# Tuning a nanobody against a GemA/Gp16 family protein

The target is a phage protein of the GemA/Gp16 family from Pseudomonas aeruginosa, possibly a single domain of it. The site is a largely helical surface with adjoining loops, where hydrophobic side chains sit among basic and polar ones.

Target sequence: MALARGLLSKIHIARQQLGLQDDVYRQKLQVMFGKGSARDLNLRQAEQLLTEFKRLGWQRQPRKGAAGKP

Starting nanobody: QVQLVESGGGLVQPGGSLRLSCAASGSIFRASLMGWYRQAPGKQRELVAHIYVNGRTNYADSVKGRFTISRDNAKNTVYLQMNSLKPEDTAVYYCNENFGLVFLPGGGITPAYNSWGQGTQVTVSS

Here is the predicted structure of the unmutated complex.
């Protein structure tokens, strides 16, 4: 089955927060998984990619303003 | 094939400075965790510093405040600025380029593109 939309969004956010340009990101997918797009990853591969992003320095950032501040 | 070429080692007096360079050949540098390790005679290779893809850094306690790792993605080069050198910093310094794991079709894992340079000697002596 296709990868869940929420998980795809998380991958794209992590890529942007890491600062991976598209050609570098596609190289990552091709070398790690033999795939051309995150849409082609299964759930396990998507979780492995997020784990790899953490190894590369990704620190998940909380969303601003979700709780409201004065 | 990825090759890593270190340079900048040499003989220096205590309190001196050196700047090591490591030039990577190939296209995976920008997606790799880069690092410097060192090995003194009779000791195991130990981490000196990592620099992450996003520029965040990590240092061994023994070098914090004295050494600075940096990367230049346009030149595929990582640097180690070493200040306030001590005799205990004497070692062969190795560059490491770690692209990550490859997940094989059968579910296995192999390290791919975890490359080491030949090393550059740093000697700190009176």
């Amino acid at each position: 089955m296709a990868l869940a939309r929420g998980l795809l969004s998380k991958i794209h956010i992590a890529r942007q927060q890491l600062g991976l340009q598209d050609d570098v990101y596609r190289q990552k997918l091709q070398v790690m998984f033999g795939k051309g797009s995150a849409r082609d990853l299964n759930l396990r591969q998507a979780e492995q990619l997020l784990t790899e992003f953490k190894r590369l320095g990704w620190q998940r950032q909380p969303r601003k303003g979700a709780a409201g501040k004065p | 094939q990825v090759q890593l070429v270190e340079s900048g080692g040499g003989l220096v007096q205590p309190g001196g400075s050196l700047r090591l360079s490591c030039a990577a050949s190939g296209s995976i540098f920008r997606a790799s965790l880069m690092g410097w390790y060192r090995q003194a005679p009779g000791k195991q290779r130990e981490l000196v510093a990592h620099i992450y893809v996003n520029g965040r850094t990590n240092y061994a306690d023994s070098v914090k405040g004295r050494f600075t790792i940096s990367r230049d993605n346009a030149k595929n080069t990582v640097y180690l600025q070493m200040n306030s050198l001590k005799p205990e910093d004497t070692a062969v310094y190795y560059c490491n380029e770690n692209f990550g794991l490859v997940f094989l079709p059968g579910g296995g894992i192999t390290p791919a593109y975890n490359s080491w340079g030949q090393g550059t000697q740093v000697t700190v002596s009176s």

Numbering is sequential along each chain, not by an antibody scheme. All structures and outcomes here are inferred from computational predictions, not measured.

In the starting model, the binder's CDR1 faces the target between Q21 and K28, CDR2 lies mainly along target R55 to Q59, and CDR3 covers target K28, V31, M32 and F33 while reaching Q48 and R55. Each mutant is built on and compared with the reference, the best design so far. Edits always refer to the binder.

## 1. A31F and F103V

Together, A31F and F103V are predicted to destabilize the complex severely. In the reference, A31 nestles against target K28 with a backbone hydrogen bond, and F103 rests on target M32, F33 and Q48. The mutant cannot be placed reliably, so crowding at 31 and lost packing at 103 are only possibilities. Neither edit is kept.

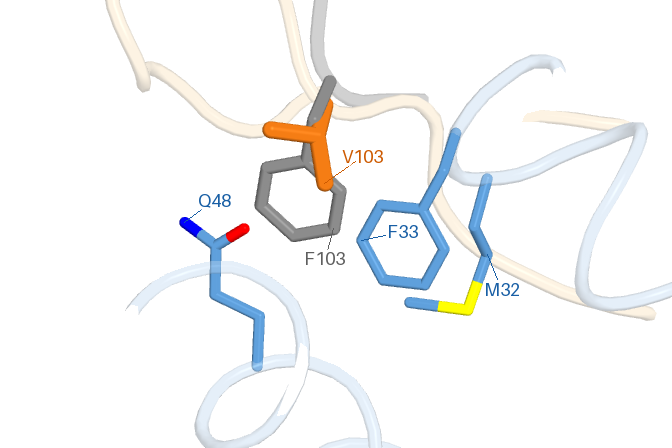
F103V, with the old side chain in gray, the new one in orange, and target M32, F33 and Q48 in blue. Here and below, any dashes link polar atoms that lie close in one sampled model; the text goes by what most predictions agree on, which may be fewer bonds.

## 2. L33Q and Y52W

Introduced into the reference, L33Q and Y52W produce a loss in predicted binding. L33 only grazes target R55 and L56, whereas Y52 lies against both and G57. The mutant's pose is uncertain, so we cannot separate the polar glutamine from the larger ring. Both are dropped.

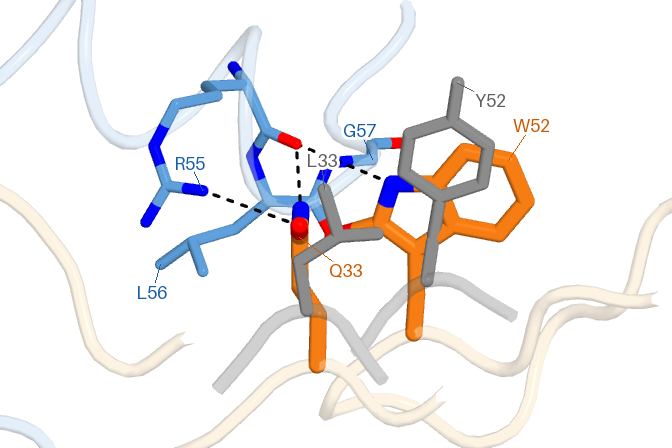
Y52W and L33Q beside target R55, L56 and G57.

## 3. I109T

If I109T is applied, binding is expected to stay about flat. Neither isoleucine nor threonine at this CDR3 position makes a lasting contact with the target, which probably explains the indifference. The reference stands.

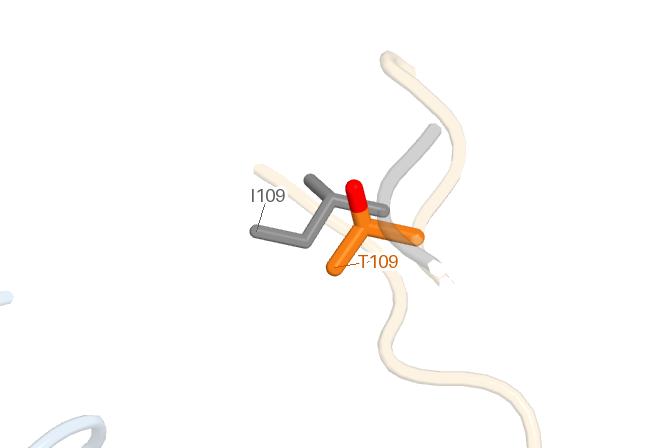
I109T, with no target residue near enough to draw.

## 4. A31W and Y113G

A31W with Y113G probably leaves the binder holding less tightly, going by the prediction. Tryptophan adds bulk where A31 meets target K28, and glycine removes the ring that leans on target V31. Either could cost something, but there is no trustworthy pose to consult. The pair is discarded.

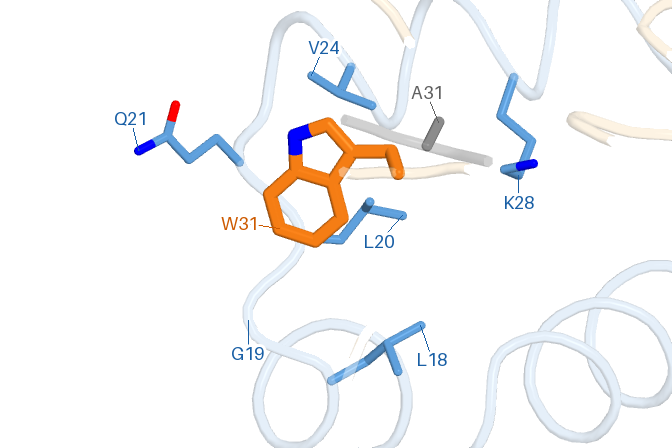
A31W among target L18, G19, L20, Q21, V24 and K28.

## 5. S27Y and L101V

S27Y and L101V leave the modelled complex about as stable as before. Binder position 27 exchanges a hydrogen bond to target Q27 for packing against it, while position 101 skims target M32 with either side chain. Both changes appear tolerated, but neither is carried forward.

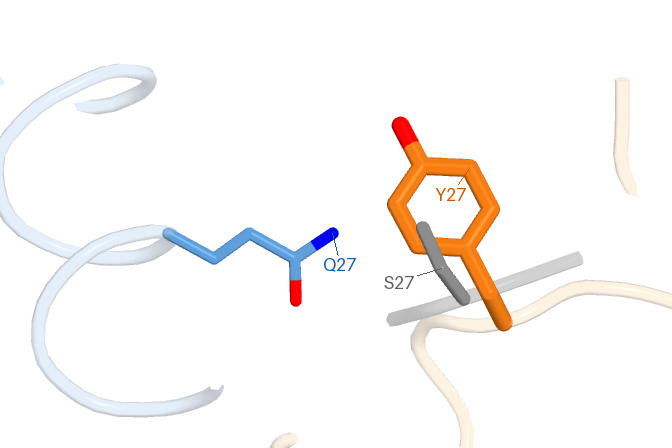
S27Y next to target Q27.

## 6. S32L and R56Y

Combining S32L and R56Y produces a large loss in predicted binding. In the reference, S32 of CDR1 brushes target L56, and R56 of CDR2 lies against target Q59. Leucine may need too much room or the rigid ring may fit poorly, but the mutant has no dependable pose to tell us. We keep the reference.

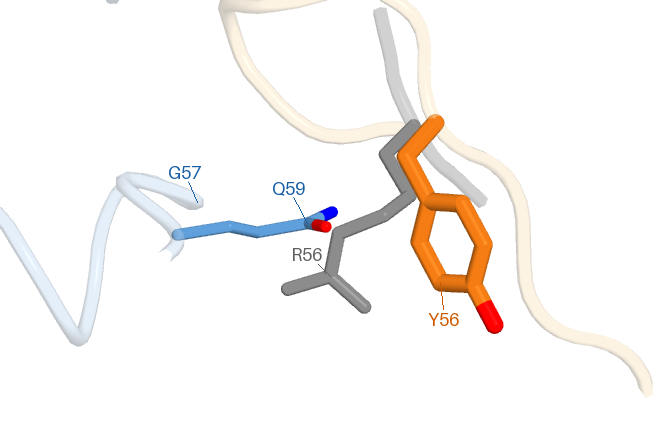
R56Y near target G57 and Q59.

## 7. L33I and Y52W

With L33I and Y52W applied, computed binding goes down. The pose is again unresolved. Y52W has now lost alongside both a polar and a conservative edit at 33, suggesting that tyrosine fits target R55, L56 and G57 better, although tryptophan is not tested alone. Neither edit stays.

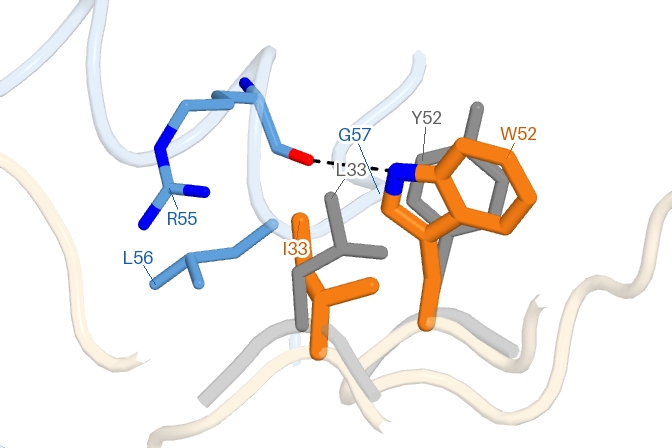
Y52W and L33I beside target R55, L56 and G57.

## 8. N98D and I109T

N98D with I109T is expected to leave the binder holding the target more tightly. In CDR3, D98 keeps the backbone hydrogen bond to target R55 and adds a salt bridge to it; elsewhere, binder V53 gains packing against target L18. I109T was neutral alone and still makes no steady contact, so the credit most likely belongs to aspartate, which offers the arginine a negative charge with little change in shape. This mutant, with both edits, becomes the reference.

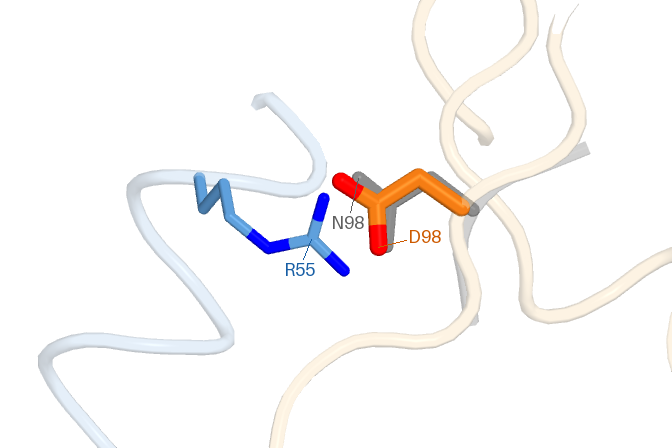
N98D facing target R55.

## 9. N54Y and R56Y

N54Y and R56Y strongly destabilize the modelled complex. In the reference, both binder residues hydrogen-bond to the backbone of target G57. Y54 only skims target L18 and G19, and Y56 finds no steady partner.

The disturbance spreads: binder Y52 loses its packing against target R55, and V53 loses both target L18 and its backbone bond to L56. The rings seem to displace CDR2, and are not kept.

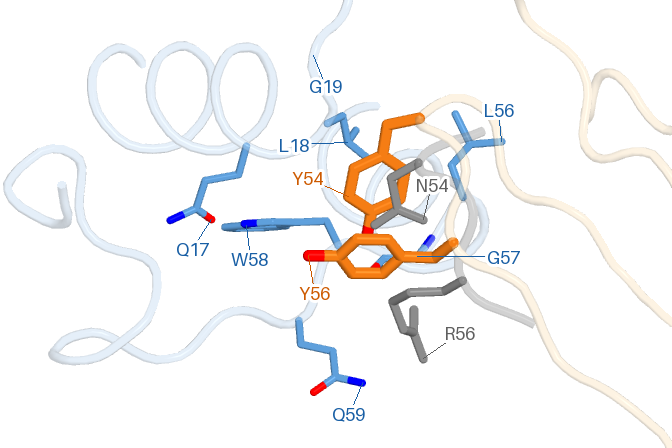
N54Y and R56Y with target Q17 to G19 and L56 to Q59.

## 10. F99D

Introduced alone, F99D produces a loss in predicted binding. F99, in CDR3, lies across target Q27, K28 and V31, with backbone hydrogen bonds to K28 and R55. Aspartate retains only the bond to K28, and new packing between binder I28 and target Q27 does not compensate. Despite the nearby positive charges, this spot apparently prefers a ring covering the helix. F99 stays.

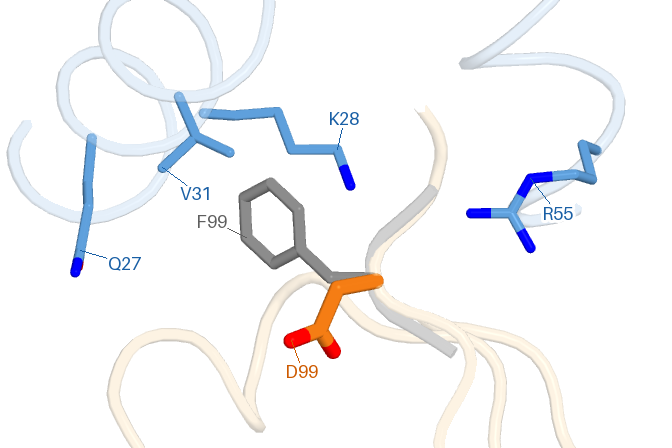
F99D with target Q27, K28, V31 and R55.

## 11. D98N and F103L

If D98N and F103L are applied, binding is expected to fall. Asparagine gives up the salt bridge to target R55, which could itself explain the loss. L103 keeps target F33 and reaches Q45, but loses Q48 and M32, backbone bond included. Its share of the cost is unclear, and both edits are dropped.

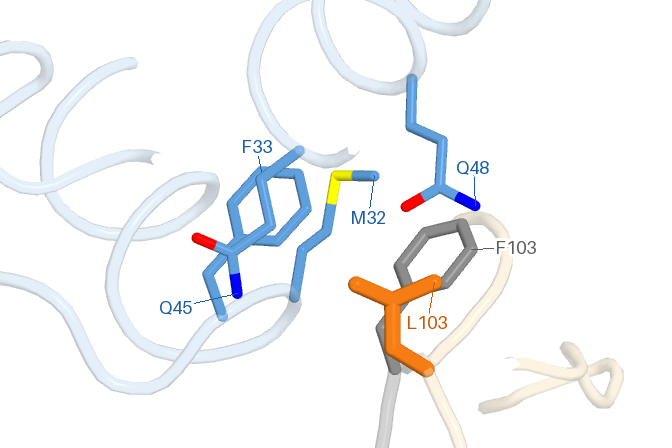
F103L with target M32, F33, Q45 and Q48.

## 12. N54L and F103I

By prediction, N54L and F103I leave the binder holding far less tightly. Leucine lacks the amide that bonds to the backbone of target G57, and isoleucine replaces the flat ring over target M32, F33 and Q48. With no reliable pose, either is a plausible cause. The reference is unchanged.

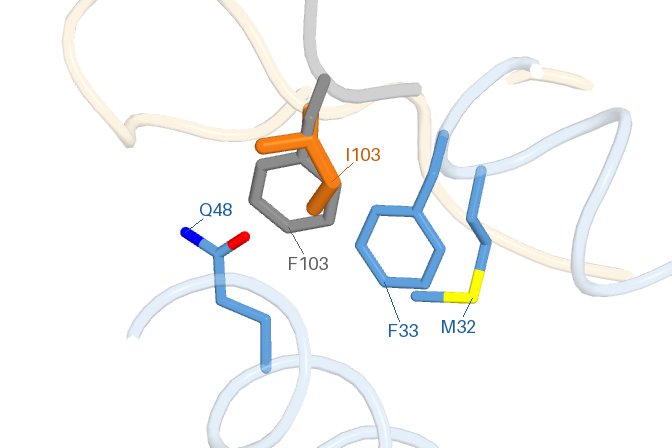
F103I with target M32, F33 and Q48.

## 13. V53R and V102F

The computed outcome of V53R with V102F is a greatly destabilized complex. V53 sits against target L18 and L56, presumably a poor home for a long, charged side chain. V102 rests on target V31, where a ring may crowd. The mutant's placement is too uncertain to decide between these readings, and it is set aside.

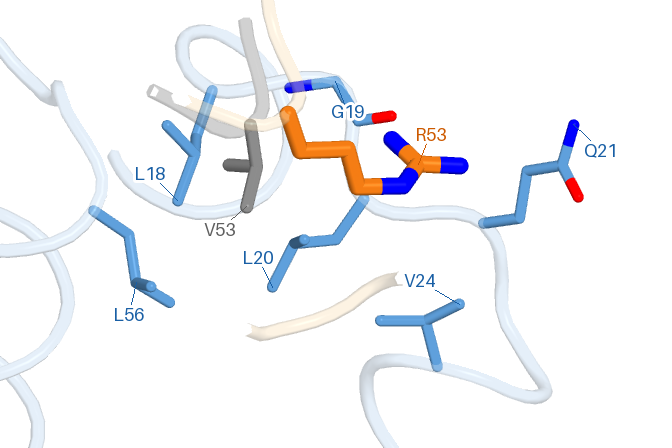
V53R laid onto the earlier design's pose, near target L18 to Q21, V24 and L56.

## 14. S27D and D98G

S27D and D98G together reduce predicted binding. D27 loses serine's hydrogen bond to target Q27, and G98 keeps the backbone bond to target R55 without the salt bridge. Although binder A31 gains target V24, N54 slips from target L18, and F103 loses target F33 and its backbone bond to M32. This fits a role for the charge at 98 without isolating it. Neither edit is kept.

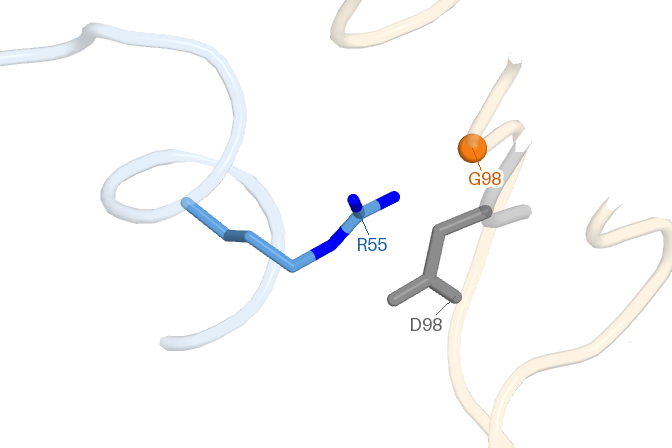
D98G facing target R55.

## 15. R30V and N54Y

Apply R30V and N54Y, and modelled binding drops steeply. R30 hydrogen-bonds to target Q21, pairs with D23 and lies against V24; valine cannot supply those polar contacts. Tyrosine again replaces the compact amide beside target G57. No clear pose emerges to apportion the loss, and the reference stands.

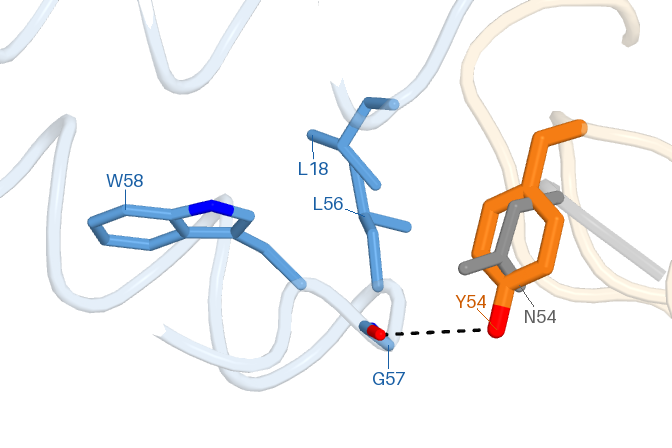
N54Y with target L18, L56, G57 and W58.

## 16. R56S

R56S is predicted to leave the binder gripping more tightly. Arginine's hydrogen bond to the target G57 backbone and its packing against Q59 give way to glancing contacts with target G57 and R60 to R63. Those hardly explain a gain, but binder Y52 now also meets target R60, so a small side chain may let this target loop settle closer. The mutant becomes the reference.

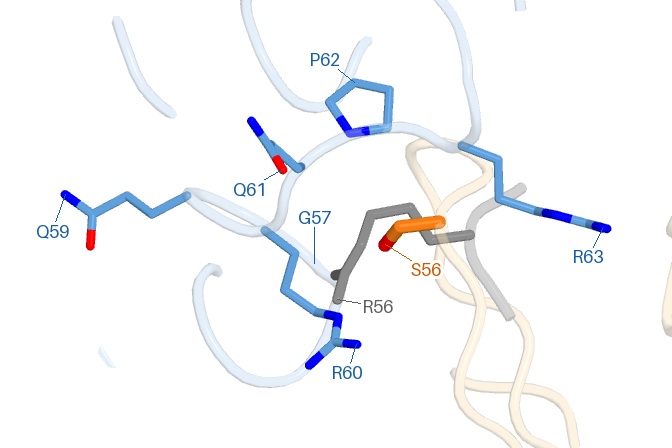
R56S with target G57 and Q59 to R63.

## 17. F99Y and T110S

F99Y with T110S stabilizes the predicted complex. Y99 preserves the packing against target K28 and V31 and the backbone bond to K28, but not the one to R55. Position 110 has no steady contact either way. Meanwhile, binder R30 loses its salt bridge to target D23, and V102 and Y113 lose their packing against target V31.

The contacts do not explain the improvement, and neither edit can take sole credit. Both enter the reference.

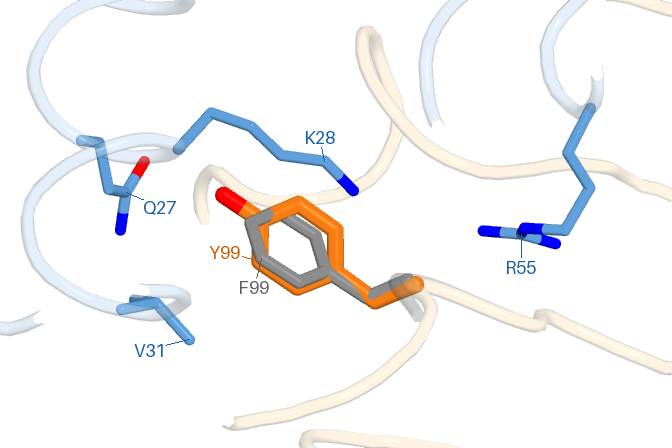
F99Y with target Q27, K28, V31 and R55.

## 18. Y52W and Y99N

Introduced into this reference, Y52W and Y99N produce a large loss in computed binding. Y52 lies along target R55, L56, G57 and R60, while Y99 covers target K28 and V31. The mutant cannot be positioned with confidence, though the result agrees with earlier losses involving tryptophan at 52 or removal of the ring at 99. Both tyrosines stay.

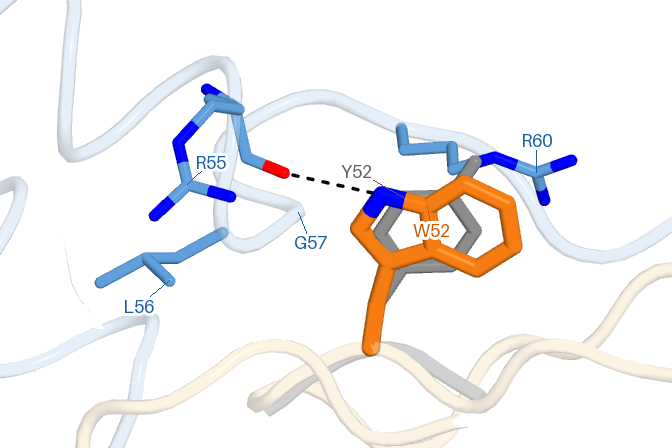
Y52W with target R55, L56, G57 and R60.

## The final design

The best design is mutant 17, carrying R56S, N98D, F99Y, I109T and T110S. It is predicted to bind far better than the start, with a confidently modelled interface.

Final sequence: QVQLVESGGGLVQPGGSLRLSCAASGSIFRASLMGWYRQAPGKQRELVAHIYVNGSTNYADSVKGRFTISRDNAKNTVYLQMNSLKPEDTAVYYCNEDYGLVFLPGGGTSPAYNSWGQGTQVTVSS

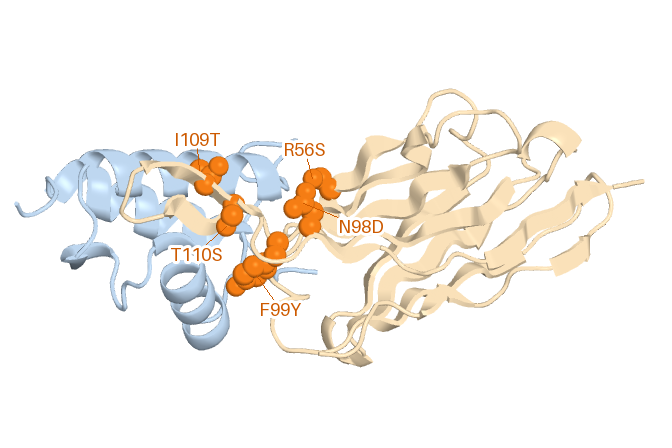
The whole final complex, with the target in pale blue, the binder in pale orange and the side chains that differ from the start as orange spheres.

## What this target wants

The predictions most clearly favor an aspartate at binder position 98 to pair with target R55, an aromatic ring at 99 over target K28 and V31, and a small serine at 56 beside target R60.

On the weaker evidence of paired edits, they also favor keeping the rest of the CDR2 contact: tyrosine at 52 along the target loop, a compact hydrophobe at 53 against target L18 and L56, and asparagine at 54 bonding to the backbone of target G57 and R60. Phenylalanine at 103 appears to suit target M32, F33 and Q48. In CDR1, R30 reaches target Q21 and V24, and the small A31 bonds through backbone to K28. Binder positions 27, 101 and 109 tolerate at least some change.

The predictions argue against neutralizing position 98 or removing the ring at 99, even for an acid near a target lysine. Every mutant with a larger aromatic at 31, 52 or 54, tyrosine at 56, arginine at 53 or an aliphatic side chain at 103 also fares worse, though each carries a second edit that may share the blame.